Student: A phenylalanine sits in the first helix of our target, pyrroline-5-carboxylate reductase from Bacillaceae, offering a broad nonpolar ring. How does this 68-residue minibinder meet it?

The target sequence is MQELFNTIGLTTNVEEYQLDAVTGLSGSGPAYIYYLVEAMEKSAAEIGLEKQTAKQLIIQTLFGAAEMLSKSDKEPAQLRFEVTSPGGTTEAGISILEQHGVQTAFVSCIKEATAQSKRLGQLFGDELATANRPL

The starting binder is QLKRRRVRTKSGETWLILAAEIAEGLVMIRVRNLSDKSGRPSWYVILTRAPSDAALERHLDRIEEIIN

Predicted starting complex, target first:
Amino acid sequence: MQELFNTIGLTTNVEEYQLDAVTGLSGSGPAYIYYLVEAMEKSAAEIGLEKQTAKQLIIQTLFGAAEMLSKSDKEPAQLRFEVTSPGGTTEAGISILEQHGVQTAFVSCIKEATAQSKRLGQLFGDELATANRPL
Amino acid sequence: QLKRRRVRTKSGETWLILAAEIAEGLVMIRVRNLSDKSGRPSWYVILTRAPSDAALERHLDRIEEIIN
């Protein structure tokens, strides 16, 4: 079965109780990335980058980071450390994200999306069996 | 439609499709392995590289083509 669906996209088999977690992480996941890109575009305008140039830089940054995460066996924290020189621009920027608790905010965001998926699943489970839902 | 479709794998297993849904940016296929006597329903969750409502619908259409 997995080989069949892998021709269409990245496929995983999960048990019923795991479905809400996959929804919160990867179903809603694109929206979290778009939200980040909105902030990057706003920041680019404020620091004086032309809109079309900024769009190209942001998209290439996302592609490059995703490729490194996919190809590397290193943990994301190690990858971040390797591009963070002492006293450098990356260190200064990350310190602001840490000051604002941005990691905690992302953790809470995904947990809330998971909880909301669970609430919606319970609503459907009480009203309609999942096996009978139309496509 | 995928619902109640039987799928025979190259390994010779027979699977039943119980439901197919698009929700929250995912294609979700509920299945049961009919070749596994202890088999309980489970879900295959499919992520696409370009999630949009239209892309997700085309993925369901492609699954139907592959199964037929």

Tutor: That ring is target Phe5, and binder Ile29, Tyr44, Ile46 and Ile63 surround it. The binder's fourth strand also pairs with the target strand running from Leu10 to Glu15. All structures here are models, and every effect on binding is a computed estimate that no experiment has checked.

Student: Each round mutates the binder and is compared with the best design so far. What happens with Asp53 to Glu, in the helix?

Tutor: It is predicted to be deleterious. Asp53 has no stable contact with the target, and the variant cannot be placed reliably. The contacts don't explain why a slightly longer acid matters.

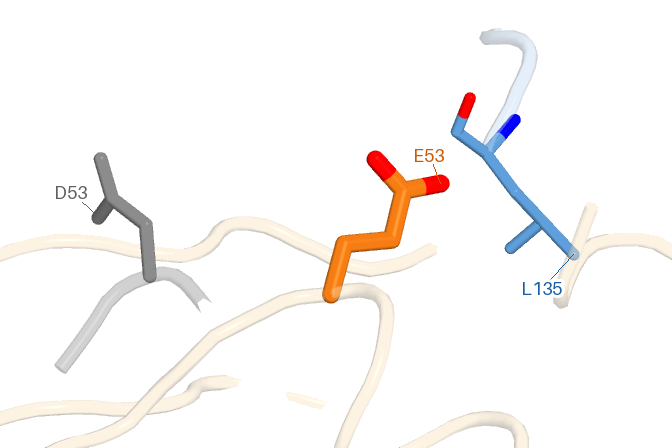
Asp53 to Glu is overlaid on the earlier pose near target Leu135, with the old side chain gray, the new one orange and the target blue. The close-ups each come from a single predicted structure, whose polar contacts are dashed; the description keeps to bonds found in a majority of the models.

Student: And Ile29 to Val, in the third strand?

Tutor: That is predicted to be neutral, so the starting design stays. Ile29 rests against target Phe5. Valine is shorter but still branched and nonpolar, though the variant's pose is too uncertain to say whether it keeps that contact.

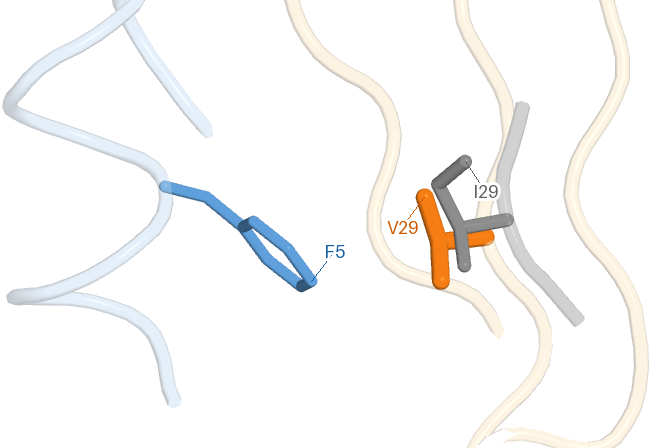
Ile29 to Val is shown beside target Phe5.

Student: What about Ala19 to Lys with Gly25 to Asn?

Tutor: The pair gives a poorer predicted binder. Ala19, in the second strand, makes no lasting contact, while Gly25, in a loop, grazes target Gly27. Losing glycine's flexibility could strain the loop, but no dependable pose emerges, and neither mutation can be singled out.

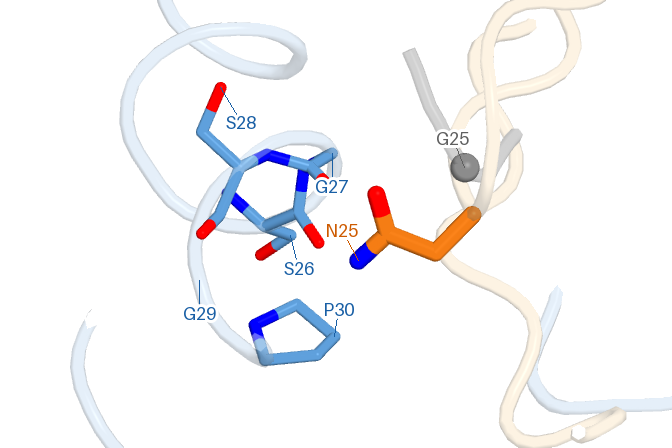
Gly25 to Asn is overlaid on the earlier pose beside target Ser26 through Pro30.

Student: How does Tyr44 to Asn fare, in the fourth strand?

Tutor: It is predicted to destabilize the complex. Tyr44 spreads across target Met1, Gln2, Phe5, Thr11 and Asn13. A small amide probably cannot cover that surface, although the variant's placement is unresolved.

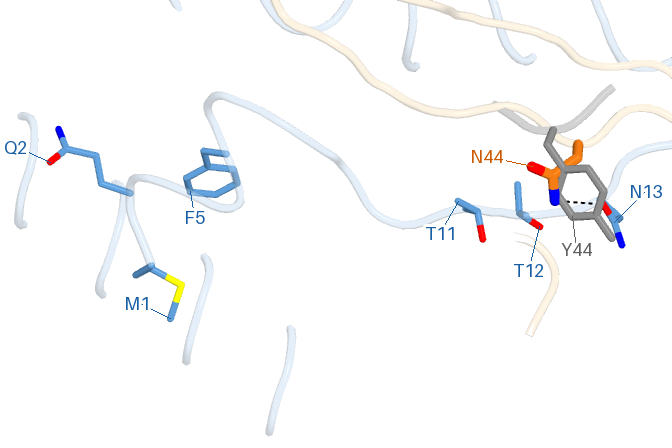
Tyr44 to Asn is shown among target Met1, Gln2, Phe5 and Thr11 through Asn13.

Student: Further along that strand, what does Ile46 to Tyr do?

Tutor: This mutation is predicted to be deleterious. Ile46 nestles against target Phe5, Gly9 and Thr11. The site may need a compact nonpolar group, but without a trustworthy pose, crowding by tyrosine is only an inference.

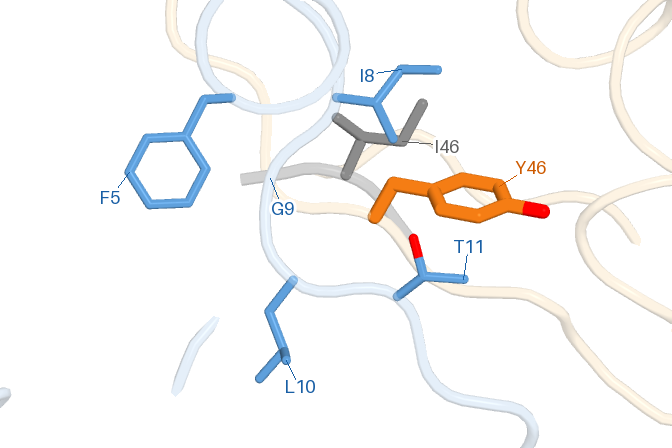
Ile46 to Tyr is shown with target Phe5 and Ile8 through Thr11.

Student: Suppose we combine Glu24 to Asp and Val45 to Arg.

Tutor: The result is a poorer predicted binder. Glu24, in a loop, leans on target Thr23. Val45 touches target Val22 and forms a backbone hydrogen bond with target Thr12. Arginine would bring charge to a nonpolar contact, but the binding arrangement is unclear and the shorter acid may contribute too.

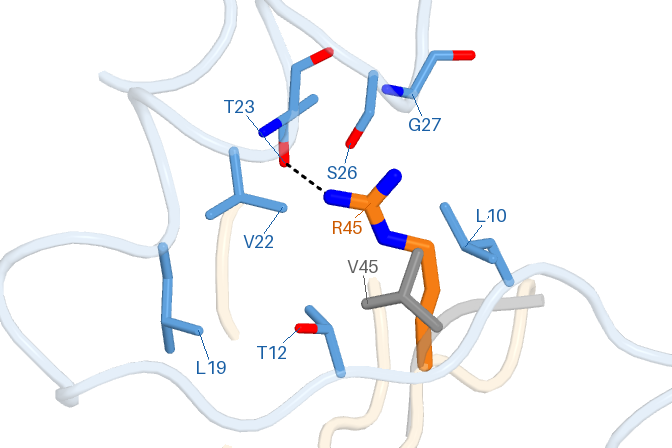
Val45 to Arg is shown near target Thr12, Leu19 and Val22.

Student: What about Trp43 to Ser, also in the fourth strand?

Tutor: That is predicted to destabilize the complex. Trp43 makes hydrogen bonds with target Asn13, Val14 and Glu16, and lies against Glu16 and Leu19. Serine could keep backbone bonds, so losing the large ring is the likelier cause, though the model settles on no reliable pose.

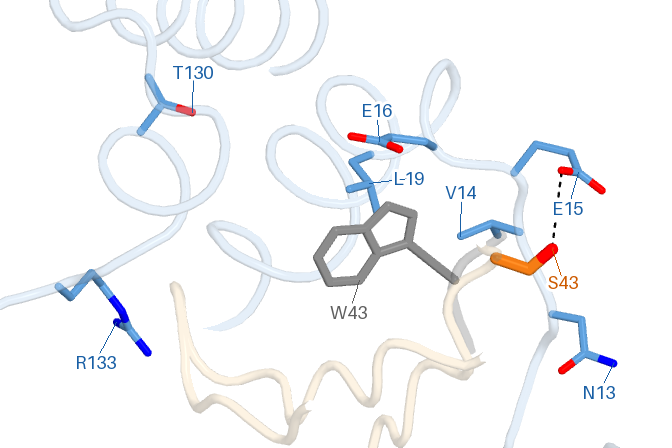
Trp43 to Ser is shown with target Asn13 through Glu16 and Leu19.

Student: And Val45 to Tyr together with Leu47 to Phe?

Tutor: Together they are predicted to be deleterious. The original residues pair through their backbones with target Thr12 and Leu10, and touch target Val22 and Ser26, respectively. Two rings on the same face of the strand might hinder that pairing, but the variant's position is uncertain.

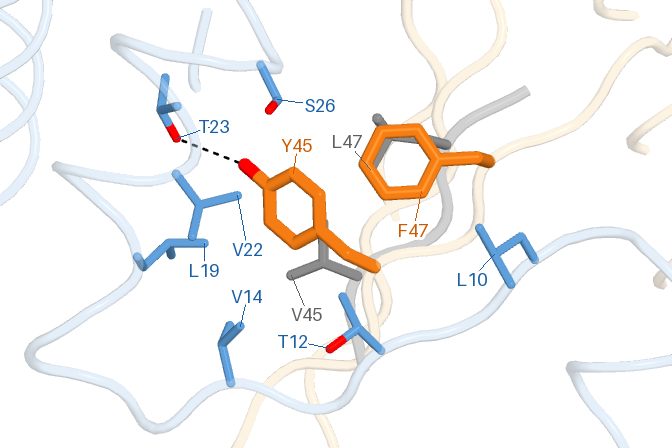
Val45 to Tyr and Leu47 to Phe are shown near target Leu10, Thr12, Val22 and Ser26.

Student: Then Tyr44 to Gln with Leu47 to Val?

Tutor: This is a poorer predicted binder, with no convincing pose. Glutamine, like asparagine earlier, gives up the ring that covers target Phe5 and its neighbors. Valine also shortens the reach toward target Ser26, so either could be responsible.

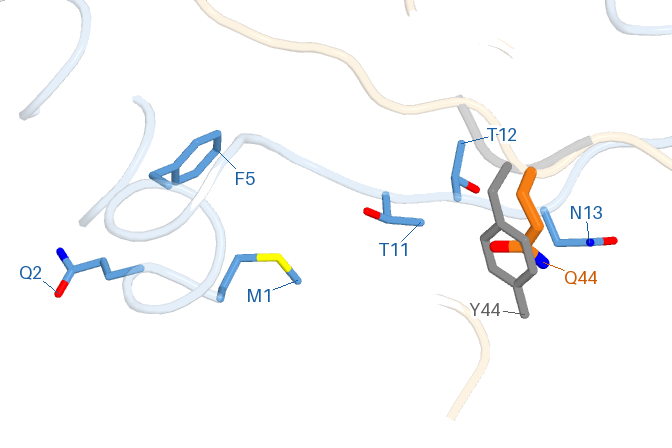
Tyr44 to Gln is shown among target Met1, Gln2, Phe5 and Thr11 through Asn13.

Student: What comes of Pro51 to Glu, in a loop, and Ile67 to Leu, in the helix?

Tutor: They are predicted to be neutral, and the starting design remains the best so far. Position 51 loses its contact with target Pro30, while Leu67 settles against target Leu4, which isoleucine only brushed. Binder Glu24 gains target Gly27, and binder Ile66 loses target Ile8. These exchanges may cancel.

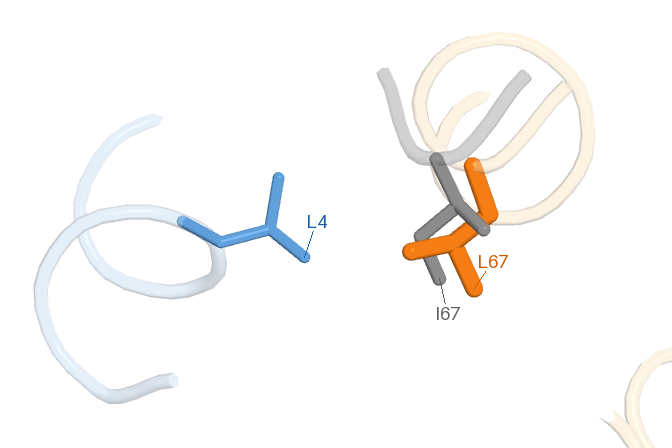
Ile67 to Leu is shown beside target Leu4.

Student: How about Glu21 to Pro, in the second strand, with Ser42 to Thr, in the fourth?

Tutor: This pair is predicted to stabilize the complex greatly, and it becomes the best design so far. Thr42 keeps serine's hydrogen bond to target Asn13 and adds contacts with target Val14 and Glu15. Position 21 has no persistent contact before or after.

The pose also shifts. Binder Ile22, Ala23 and Met28 now meet target Gly27, Pro30 and Val22, respectively, while binder Val7 and Thr9 leave target Met1, and binder Glu24 leaves target Thr23. Threonine suits strands and proline may reshape the nearby turn, but their contributions cannot be separated.

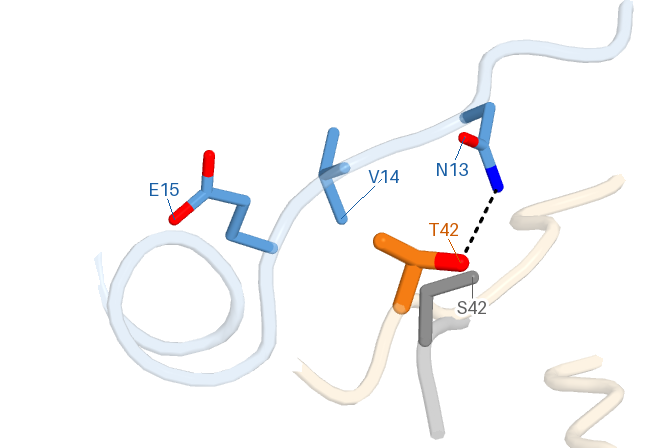
Ser42 to Thr is shown with target Asn13, Val14 and Glu15.

Student: Building on that, what do Arg4 to Phe and Met28 to Ile do?

Tutor: They are predicted to destabilize the complex. In the first strand, Phe4 rests on target Ala131, which arginine only skimmed. In the third, Ile28 keeps target Ser26 but loses Val22. Methionine's longer reach may matter, although neither mutation appears alone.

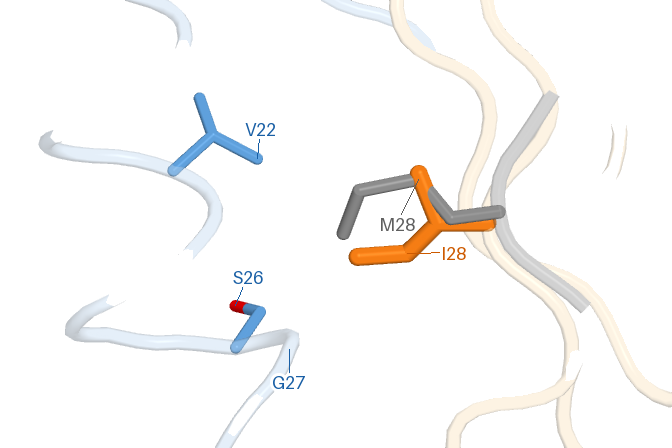
Met28 to Ile is shown near target Val22, Ser26 and Gly27.

Student: And Leu47 to Glu?

Tutor: It is predicted to be strongly deleterious. The backbone bond to target Leu10 survives, and glutamate adds a hydrogen bond to target Ser26, while binder Met28 loses its contact with that serine. One plausible reading is that the new bond cannot repay the cost of partly burying a charge.

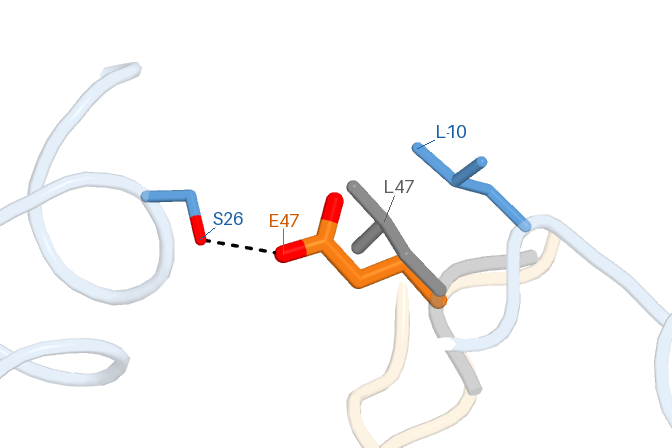
Leu47 to Glu is shown with target Leu10 and Ser26.

Student: What about Leu2 to Trp and Arg6 to Met, near the binder's start?

Tutor: The combination is predicted to be neutral and is not kept. Trp2 trades leucine's contact with target Glu127 for the target's tail, at Ala131, Asn132, Arg133 and Leu135. Met6 loses arginine's contact and hydrogen bond with target Ala131. The changes may offset each other, or this tail may matter little.

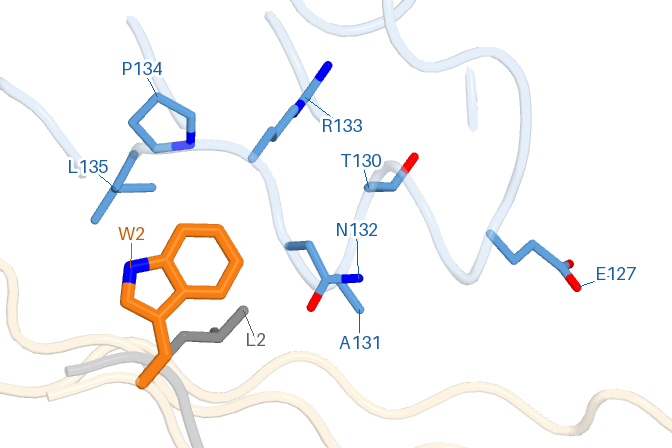
Leu2 to Trp is shown beside target Glu127 and Thr130 through Leu135.

Student: How do Ile22 to Val and Leu47 to Trp fare?

Tutor: They make a poorer predicted binder. Val22, in the binder's second strand, keeps target Gly27 but no longer reaches Pro30. Trp47 retains the backbone bond to target Leu10 and covers target Ser26 and Gly27, while binder Met28 loses Ser26. The added bulk may simply displace existing packing, but either mutation could carry the cost.

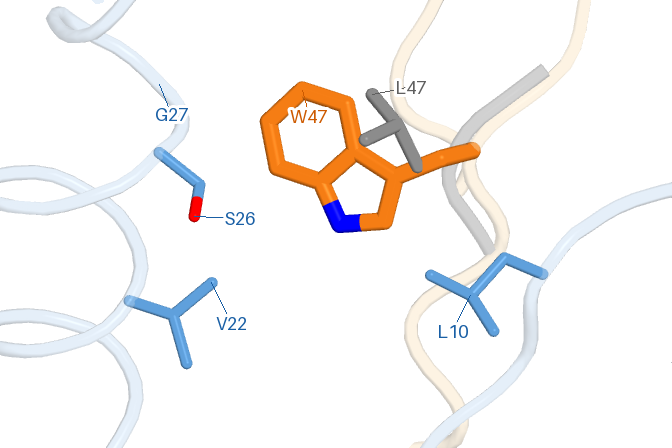
Leu47 to Trp is shown with target Leu10, Val22, Ser26 and Gly27.

Student: And Ile22 to Asp with Ile46 to Asn?

Tutor: These are predicted to destabilize the complex severely. Asp22 lets go of target Gly27 and Pro30. Asn46 forms hydrogen bonds with target Thr11 and the backbone of Phe5 and Gly9, but loses isoleucine's nonpolar contact with Phe5. Neighboring contacts rearrange as well. Polar bonds seem a poor exchange for this packing, though the loss cannot be divided between the sites.

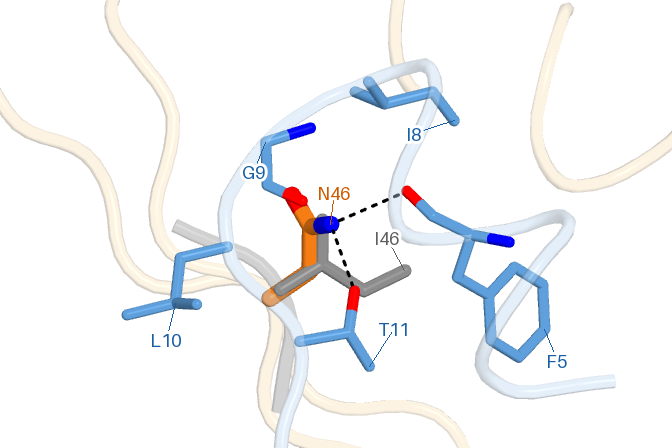
Ile46 to Asn is shown with target Phe5 and Ile8 through Thr11.

Student: What does Asp53 to Glu do in the present design?

Tutor: Here it is predicted to be beneficial, and it joins the best design so far. Neither acid holds a contact with the target, so the interface offers no explanation. Glutamate generally favors helices more than aspartate does, but this same mutation was unfavorable in the starting design, so any benefit seems to depend on the background.

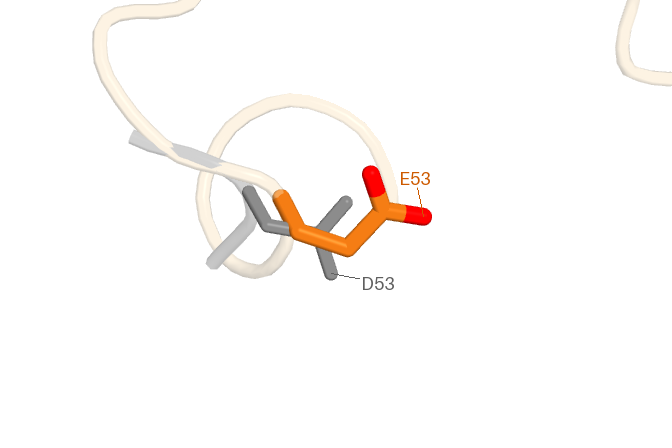
Asp53 to Glu is shown with no target residue close enough to draw.

Student: What about Trp15 to Glu, in the second strand, with Arg30 to Ile, in the third?

Tutor: That gives a much poorer predicted binder. Position 15 loses its contact with target Met1. Ile30 keeps target Leu19, adds Phe124 and removes a positive charge near target Arg133. Yet target Glu16 loses both its salt bridge to binder Arg32 and its backbone bond with binder Pro41. Those losses may outweigh the gains, though we cannot tell which mutation causes them.

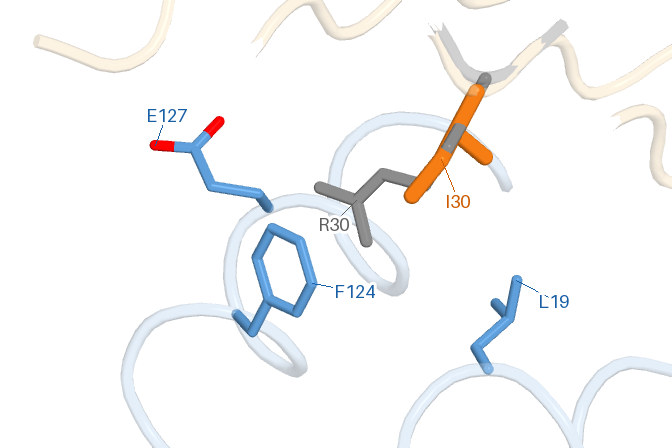
Arg30 to Ile is shown with target Leu19, Phe124 and Glu127.

Student: And Val45 to Ala?

Tutor: It is predicted to be strongly deleterious. The backbone bond to target Thr12 remains, but binder Met28 loses target Ser26, and binder Pro41 no longer rests against target Glu16. Val45 has no steady side-chain contact with the target in this design, so its branched shape may instead support the strand and its neighbors. The earlier arginine and tyrosine variants fit a preference for valine, though both carried a second mutation.

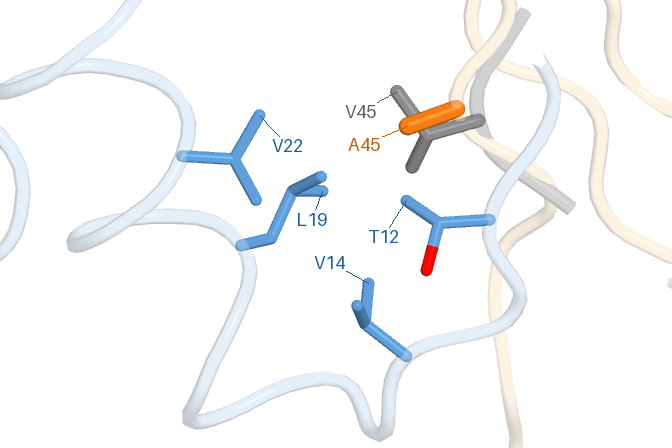
Val45 to Ala is shown near target Thr12, Val14, Leu19 and Val22.

Student: Which design is best overall?

Tutor: The one carrying Glu21 to Pro, Ser42 to Thr and Asp53 to Glu. It is a far better predicted binder than the start, and its interface is modeled with confidence.

Its sequence is QLKRRRVRTKSGETWLILAAPIAEGLVMIRVRNLSDKSGRPTWYVILTRAPSEAALERHLDRIEEIIN

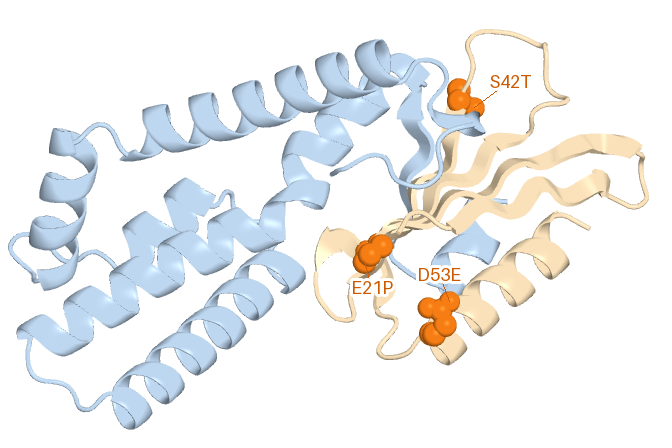
The final complex is shown with the target pale blue, the binder pale orange and the side chains that differ from the start as orange spheres.

Student: So what does this target want from a binder?

Tutor: The predictions favor a strand that pairs with target Leu10 through Glu16, using the backbone of binder Pro41, Trp43, Val45 and Leu47. Along it, they favor large aromatics at 43 and 44, compact branched nonpolar residues at 45 and 46, and leucine at 47. Trp43 covers target Leu19, while Tyr44 and Ile46 join binder Val31, Ile63, Ile66 and Ile67 around target Phe5.

Around that core, the favored design sets Ile22 and Ala23 against target Pro30, Met28 against target Val22 and Ser26, and Arg40 and Arg32 in salt bridges with target Glu15 and Glu16. Pro21 and Thr42 are favored as a pair, and Glu53 only alongside them.

The predictions argue against replacing the aromatics with small polar residues, trimming Val45, enlarging Ile46 to tyrosine or putting an acid at 47. They also give no reason to trade nonpolar packing for extra hydrogen bonds.